The target is adenylate cyclase from Streptomyces, possibly a single domain of it.

Target sequence: MVVTDGPLSRPVPVALRYEPGAEPPSVRFVLPAGSWTFPRTVLERGLRFPAHGDEVDVWPCGRVQTVVEFHSPEGTSVVQFDSSALRSFLRRTYAATPVTR

Starting minibinder: SAVADLIRWLQINAFFGNLNLRKAGKTEAGVEAFREEMHSDLKEYIEHYGITDEKDIEYLFSVMEKLMDLIAQ

Backbone model:
Amino acid sequence: MVVTDGPLSRPVPVALRYEPGAEPPSVRFVLPAGSWTFPRTVLERGLRFPAHGDEVDVWPCGRVQTVVEFHSPEGTSVVQFDSSALRSFLRRTYAATPVTR
Amino acid sequence: SAVADLIRWLQINAFFGNLNLRKAGKTEAGVEAFREEMHSDLKEYIEHYGITDEKDIEYLFSVMEKLMDLIAQ
């Protein structure tokens, strides 16, 4: 992962969490700079085409990487992820999601 | 707007694509493969967004080529 909120790129720890019970079903990304919760569908769409949530933009970046912009009043964090890691996370959230009526 | 989204996408992809190319040694073959990939993806996204205005399409590709020229330096 590469953060561009500054003059240098560096690895950053990111925790991904599924928010069961949120409406709509949501994901949370936890960075040193803060945490952002947004609809799971925004992340799913952002793997294929540019997608936008509240305070978050998800950009496909080539075939194997995805860039997420995390906005706050203090600034924007721009983090590059392996798309496969995001897909694996999403797959796990579907295994954990109850059947909806 | 759709055009604004694709301009930002081009900027993001150019920045991170160039970073990845530099880590890989930035060969001529690698740069040209990246250019082909960006061109293909931009075309696909134009279709996805339903952009049909010829001026907008020409503008998007002109921006892409300018970014690729900078990467190729």
């Amino acid at each position: 992962m590469v953060v561009t909120d500054g003059p240098l790129s560096r690895p950053v720890p990111v925790a991904l969490r599924y928010e069961p019970g949120a409406e709509p079903p949501s994901v949370r990304f936890v960075l040193p700079a803060g945490s952002w919760t947004f609809p799971r569908t925004v992340l799913e769409r952002g793997l294929r085409f540019p997608a936008h949530g509240d305070e978050v933009d998800v950009w496909p970046c080539g075939r194997v990487q995805t860039v997420v912009e995390f906005h706050s009043p203090e600034g924007t964090s721009v983090v590059q992820f392996d798309s496969s890691a995001l897909r694996s996370f999403l797959r796990r959230t579907y295994a954990a999601t109850p059947v909806t009526r | 707007s759709a055009v604004a989204d694709l301009i930002r996408w081009l900027q993001i992809n150019a920045f991170f694509g160039n970073l990845n190319l530099r880590k890989a040694g930035k060969t001529e073959a690698g740069v040209e493969a990246f250019r082909e990939e960006m061109h293909s993806d931009l075309k696909e996204y134009i279709e996805h967004y339903g952009i049909t205005d010829e001026k907008d399409i020409e503008y998007l590709f002109s921006v892409m080529e300018k970014l690729m020229d900078l990467i190729a330096q």

All structures and binding effects described here were computed, and none was measured in a laboratory.

## Design 1: L6H and Y49K

The binder's Leu6 (helix 1) and Tyr49 (helix 2) both grazed target Pro50. Flag on this pair: a large predicted affinity loss.

Neither new residue held a contact, and the binder shifted, separating its Asp5 from target His52 and its Arg8 from target Trp59. The two hydrophobic side chains may have helped seat the helices, though their effects couldn't be separated.

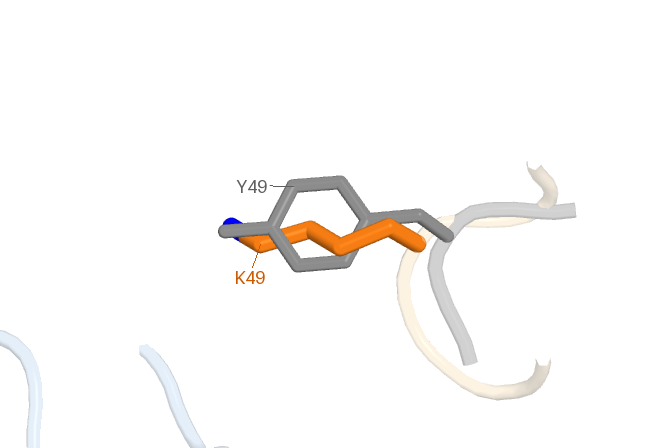
Y49K with the old binder laid onto the new pose, old side chain gray and new orange; target residues, blue in these close-ups, are too distant to appear. These views use one predicted model apiece and draw its polar contacts as dashes; the text goes by what most predictions agree on, which may be fewer bonds.

## Design 2: L6N and R8K

Binder Leu6 lay at the edge of target Pro50, while Arg8, also on helix 1, rested on target Trp59 and formed a salt bridge with Glu69. With these mutations, modelled binding appeared diminished.

Lys8 kept both interactions, and Asn6 made none. Either the lost hydrophobic bulk or lysine's smaller charged group could have been responsible.

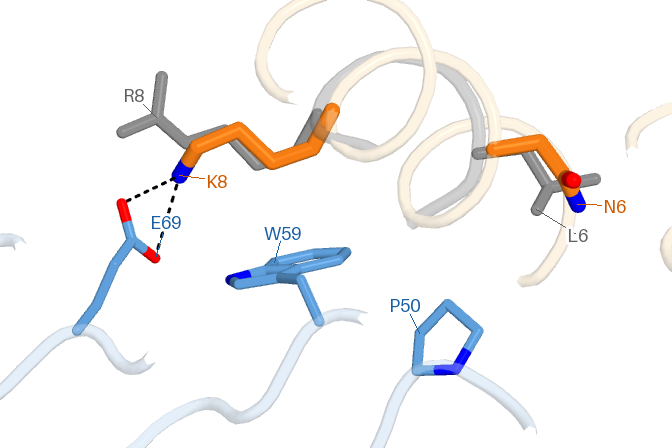
R8K and L6N with target Pro50, Trp59 and Glu69.

## Design 3: Y45W

Binder Tyr45, on helix 2, hydrogen-bonded to the backbone of target Arg48 and lay against Phe49, Pro50 and Pro60. Y45W vs. the running best: predicted to be much weaker.

Tryptophan touched all four residues but lost the hydrogen bond, and binder Trp9 came off target Pro50. The site probably suited tyrosine's size and hydroxyl better than a bulkier ring.

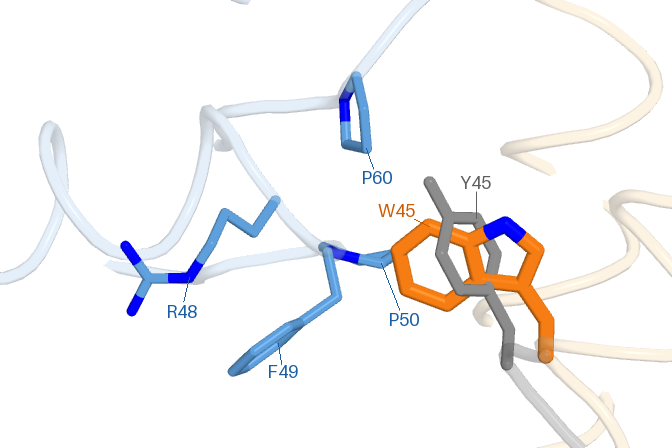
Y45W with target Arg48, Phe49, Pro50 and Pro60.

## Design 4: E36K

Binder Glu36, on helix 2, had no lasting contact with the target. My read on the E36K prediction: probably no real difference in affinity.

Lys36 stayed clear too, which likely explains why reversing the charge mattered so little. I kept the starting sequence as the reference.

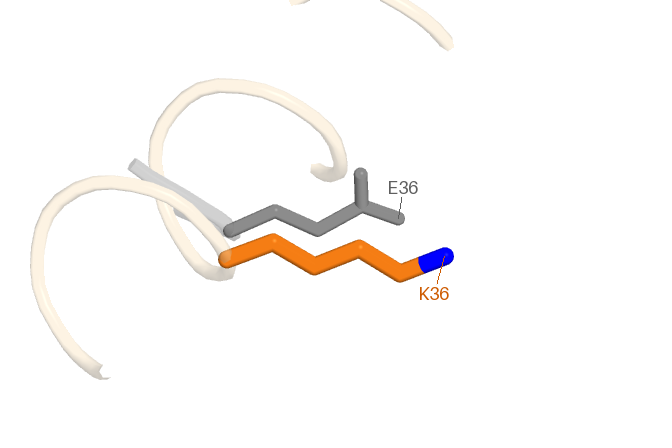
E36K, with no target residue near enough to draw.

## Design 5: R8A and E44H

Binder Arg8 engaged target Trp59 and Glu69, and Glu44 on helix 2 leaned on target Phe49. This variant was predicted to engage the target less strongly than the running best did.

Ala8 still touched Trp59 but couldn't form the salt bridge, and His44 lost Phe49. Binder Trp9 and Asn13 also lost contacts with target Pro60. The missing charge pair was a plausible cause, though not an isolated one.

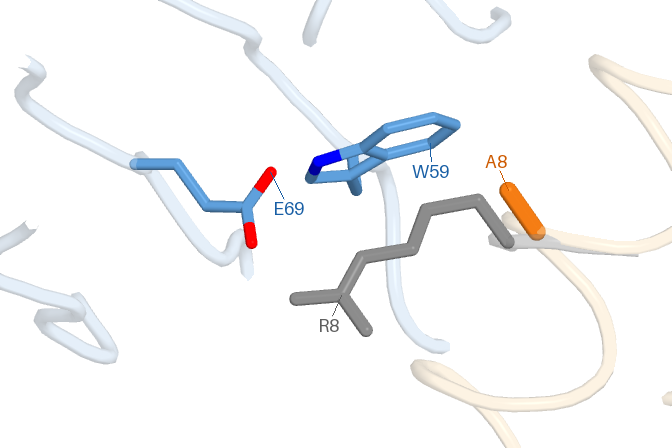
R8A with target Trp59 and Glu69.

## Design 6: F16E and L19Q

On binder helix 1, Phe16 covered target Thr4, Val67, Val78 and Gln80, while Leu19 brushed target Ser9. With both mutations, computed affinity fell.

Glu16 touched target Cys61 and hydrogen-bonded to Gln80, and Gln19 bonded to the backbone of target Pro7. Both valines lost their aromatic partner, however. I suspect the new polar bonds couldn't repay that lost hydrophobic burial.

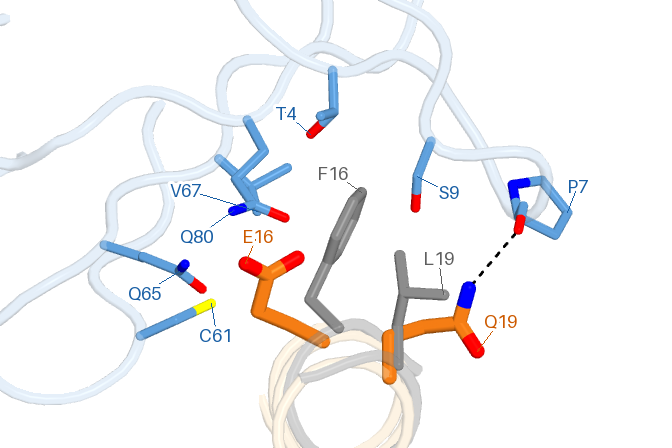
F16E and L19Q with target Thr4, Pro7, Ser9, Cys61, Gln65, Val67 and Gln80.

## Design 7: L6M

Binder Leu6 only just reached target Pro50. Flag on L6M: a predicted affinity loss.

Met6 made the same faint contact. Binder Tyr49 gained interactions with Pro50, while Trp9 stopped stacking against target Pro60. These mixed changes didn't clearly explain the result.

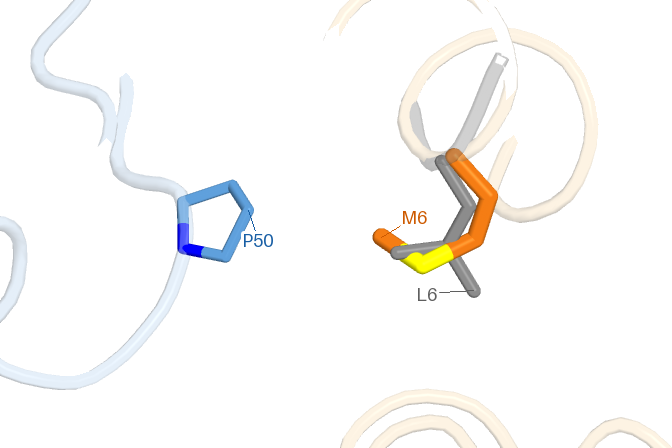
L6M with target Pro50.

## Design 8: R8L

Binder Arg8 lay along target Trp59 with its charge paired to Glu69. In the presence of R8L, predicted binding was reduced.

Leu8 kept the Trp59 contact but gave up the salt bridge, and binder Asn20 lost its hydrogen bond to target Gln65. As a single mutation, this was better evidence that a hydrophobic side chain did only part of arginine's job.

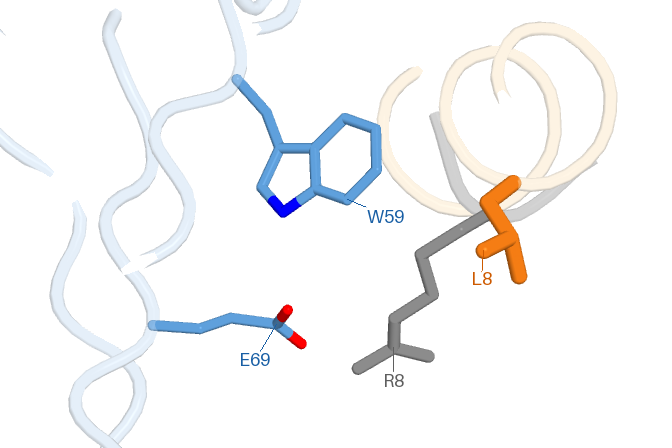
R8L with target Trp59 and Glu69.

## Design 9: D5L and L6V

Binder Asp5, on helix 1, touched and hydrogen-bonded to target His52, and Leu6 skimmed Pro50. This pair vs. the running best: about equivalent in the model.

Leu5 traded His52 for target Pro50 and Trp59, while Val6 made no stable contact. Binder Asn13 lost its bonds to the target backbone, and Tyr49 gained one. Gains and losses may have cancelled, and the pair wasn't carried forward.

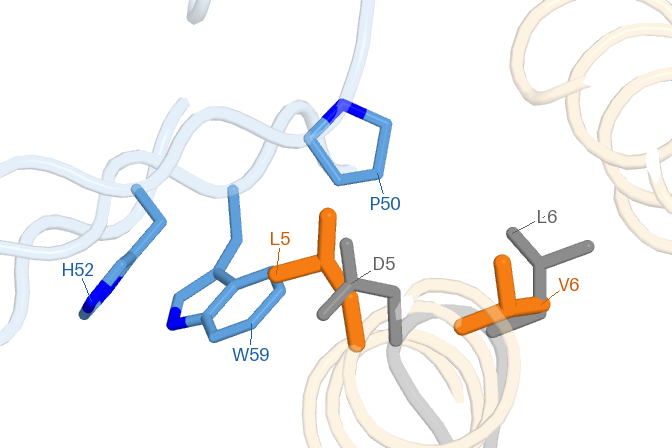
D5L and L6V with target Pro50, His52 and Trp59.

## Design 10: F15Y and H48E

Binder Phe15 (helix 1) touched target Thr4, and binder His48 (helix 2) sat against target Phe49. My read on the computed result: probably a gain in affinity. This became the running best.

Glu48 kept Phe49 and added a salt bridge to target Arg45, whereas Tyr15 had no consistent partner in this model. The new charge pair was an appealing explanation, but neither mutation was tested alone.

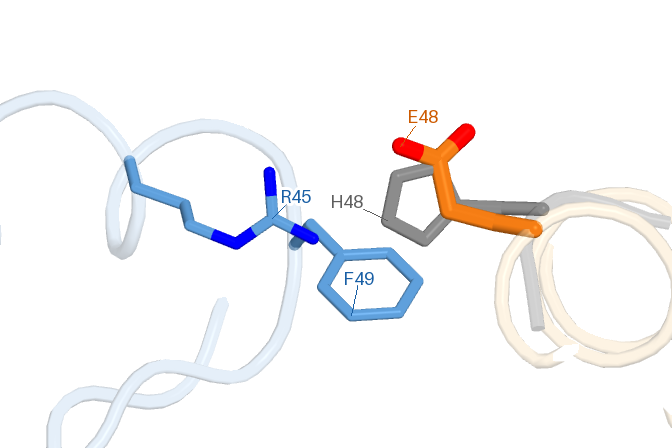
H48E with target Arg45 and Phe49.

## Design 11: D5E

Binder Asp5 still had its contact and hydrogen bond with target His52. The D5E variant was predicted to engage the target more strongly than the running best did, and replaced it, joining F15Y and H48E.

Glu5 preserved the His52 interactions and also reached target Pro50 and Trp59. Its extra methylene apparently combined the polar bond of aspartate with the nonpolar contacts seen for leucine. Binder Asn20 also gained a hydrogen bond to target Gln80.

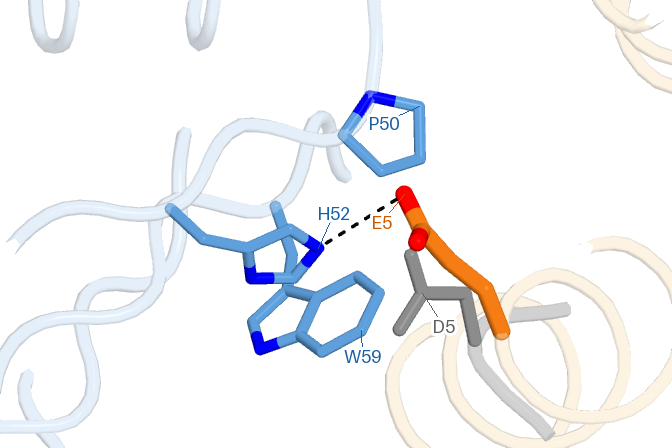
D5E with target Pro50, His52 and Trp59.

## Design 12: L6I and G17S

Binder Leu6 now had no persistent target contact, and Gly17, further along helix 1, just met target Cys61. With these mutations, predicted affinity fell sharply.

Ile6 stayed out of contact, and Ser17 lightly touched target Cys61 and Gly62. Even a small side chain may have crowded that spot, but the contacts didn't account for so large a drop, and L6I could have contributed.

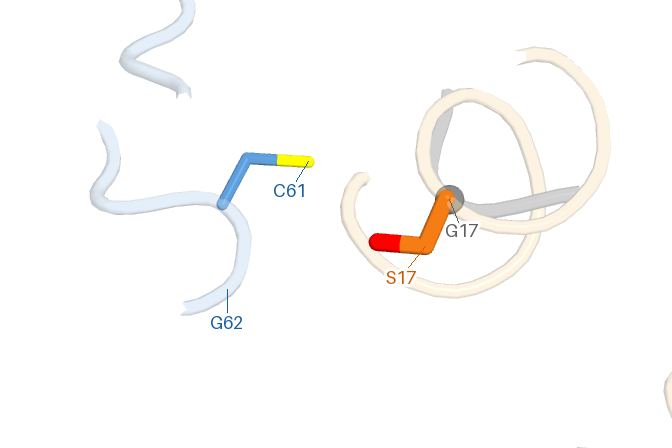
G17S with target Cys61 and Gly62.

## Design 13: E37Y and Y45E

On binder helix 2, Glu37 rested against target Arg63, while Tyr45 contacted target Arg48, Phe49 and Pro50 and bonded to the Arg48 backbone. Flag on this pair: a large expected affinity loss.

Tyr37 stayed on Arg63, but Glu45 retained only Phe49. Given Y45W, I suspect position 45 most: both replacements lost the backbone hydrogen bond, and glutamate also removed the ring.

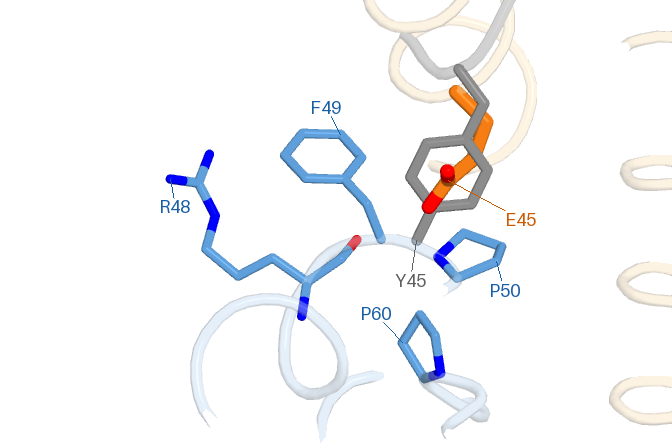
Y45E with target Arg48, Phe49, Pro50 and Pro60.

## Design 14: E44F and Y49R

Binder Glu44 touched target Phe49, and binder Tyr49 now hydrogen-bonded to the backbone of target Pro50. With these mutations, modelled binding appeared greatly diminished.

Phe44 left Phe49 and merely grazed target Arg48, while Arg49 kept the backbone bond. Removing an acid and adding a base near the target's arginines may have been unfavorable. Y49K had also appeared in a much weaker prediction, but neither basic substitution was tried alone.

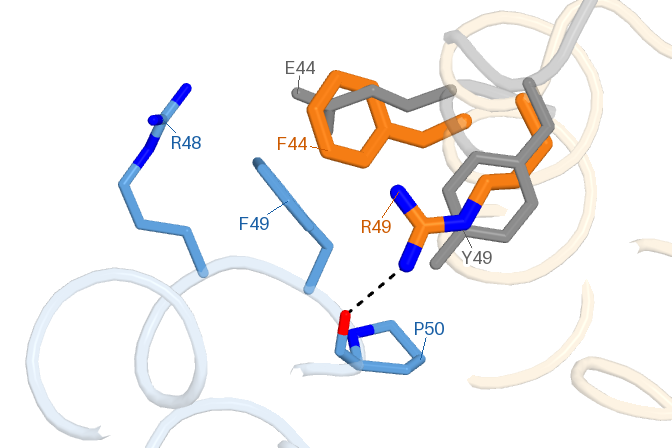
E44F and Y49R with target Arg48, Phe49 and Pro50.

## Design 15: V3I

Binder Val3, near the start of helix 1, made no regular target contact. V3I vs. the running best: computed to be roughly equivalent.

Ile3 also stayed off the target, so its extra carbon presumably had nothing to act on. Valine was retained.

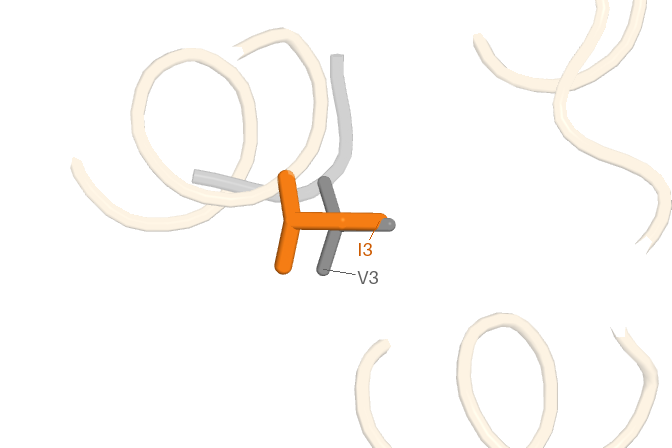
V3I, with no target residue close enough to show.

## Design 16: R8P

Binder Arg8 still contacted target Trp59 and Glu69. My read on the R8P model: probably a large loss in affinity.

Pro8 touched Trp59 without the salt bridge, as leucine had. Proline also lacks the backbone NH that a helix needs, so strain in helix 1 may explain the heavier penalty.

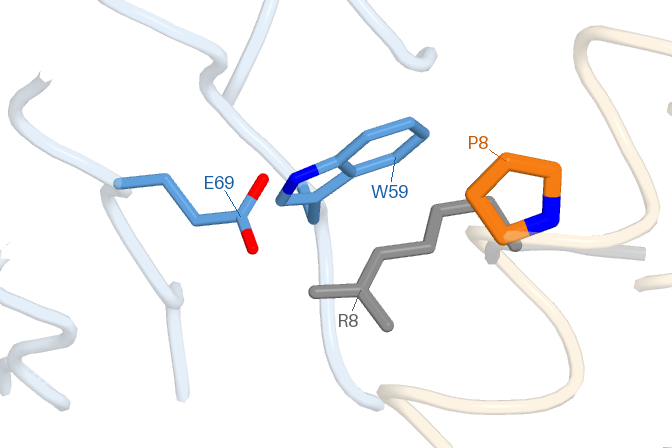
R8P with target Trp59 and Glu69.

## Design 17: Y59L

Binder Tyr59, on helix 3, lay away from the interface. The Y59L variant was predicted to engage the target about as strongly as the running best did.

Leu59 made no target contact either, consistent with this helix playing a supporting role. The mutation wasn't kept.

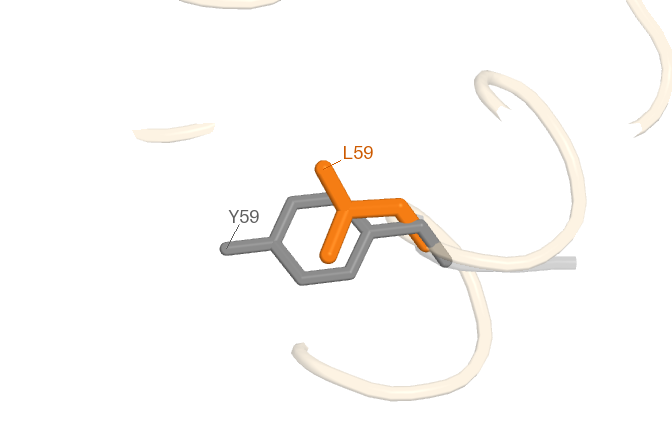
Y59L, with no target residue in drawing range.

## What the predictions favor

The best overall was design 11, carrying D5E, F15Y and H48E. It was predicted to bind better than the start, with a confidently modelled interface.

Final sequence: SAVAELIRWLQINAYFGNLNLRKAGKTEAGVEAFREEMHSDLKEYIEEYGITDEKDIEYLFSVMEKLMDLIAQ

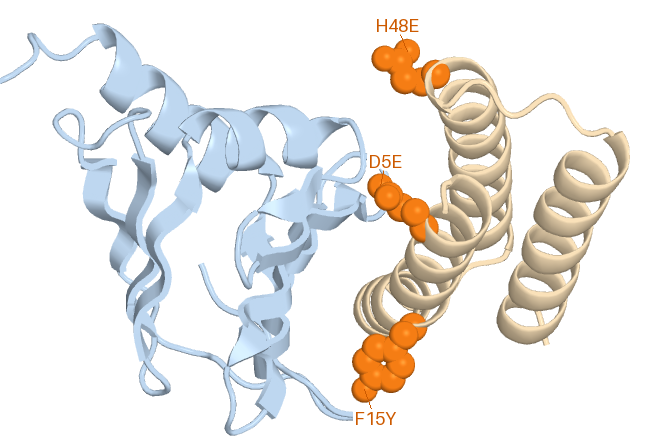
The final complex, target pale blue and binder pale orange, with side chains that differ from the start as orange spheres.

On binder helix 1, the predictions favored glutamate at 5, long enough to span target Pro50, His52 and Trp59, and arginine at 8, pairing with target Glu69. Position 16 appeared to need a hydrophobic ring over target Val67 and Val78. Binder Trp9 and Ile12 covered target Trp59, and Asn13 bonded to the backbone of Pro60 and Gly62, though none of those three was varied.

On helix 2, the models favored tyrosine at 45 for its fit and its bond to the target Arg48 backbone. Binder Asp41 paired with target Arg63, and Glu44 and Glu48 lay against target Phe49. Glu48 and Tyr15 were favored only as a pair. In the final model, Glu48 lacked its earlier salt bridge and Tyr15 bonded to the backbone of target Gly6, so the credit remained open.

The predictions argued against removing the charge at binder position 8, especially with proline, and against replacing Tyr45. On evidence from paired mutations, they also disfavored an acid at 16, a base at 49 and a side chain at 17. Leu6 was best left alone despite its sparse contacts, while the mutations tried at 3, 36 and 59 made little predicted difference.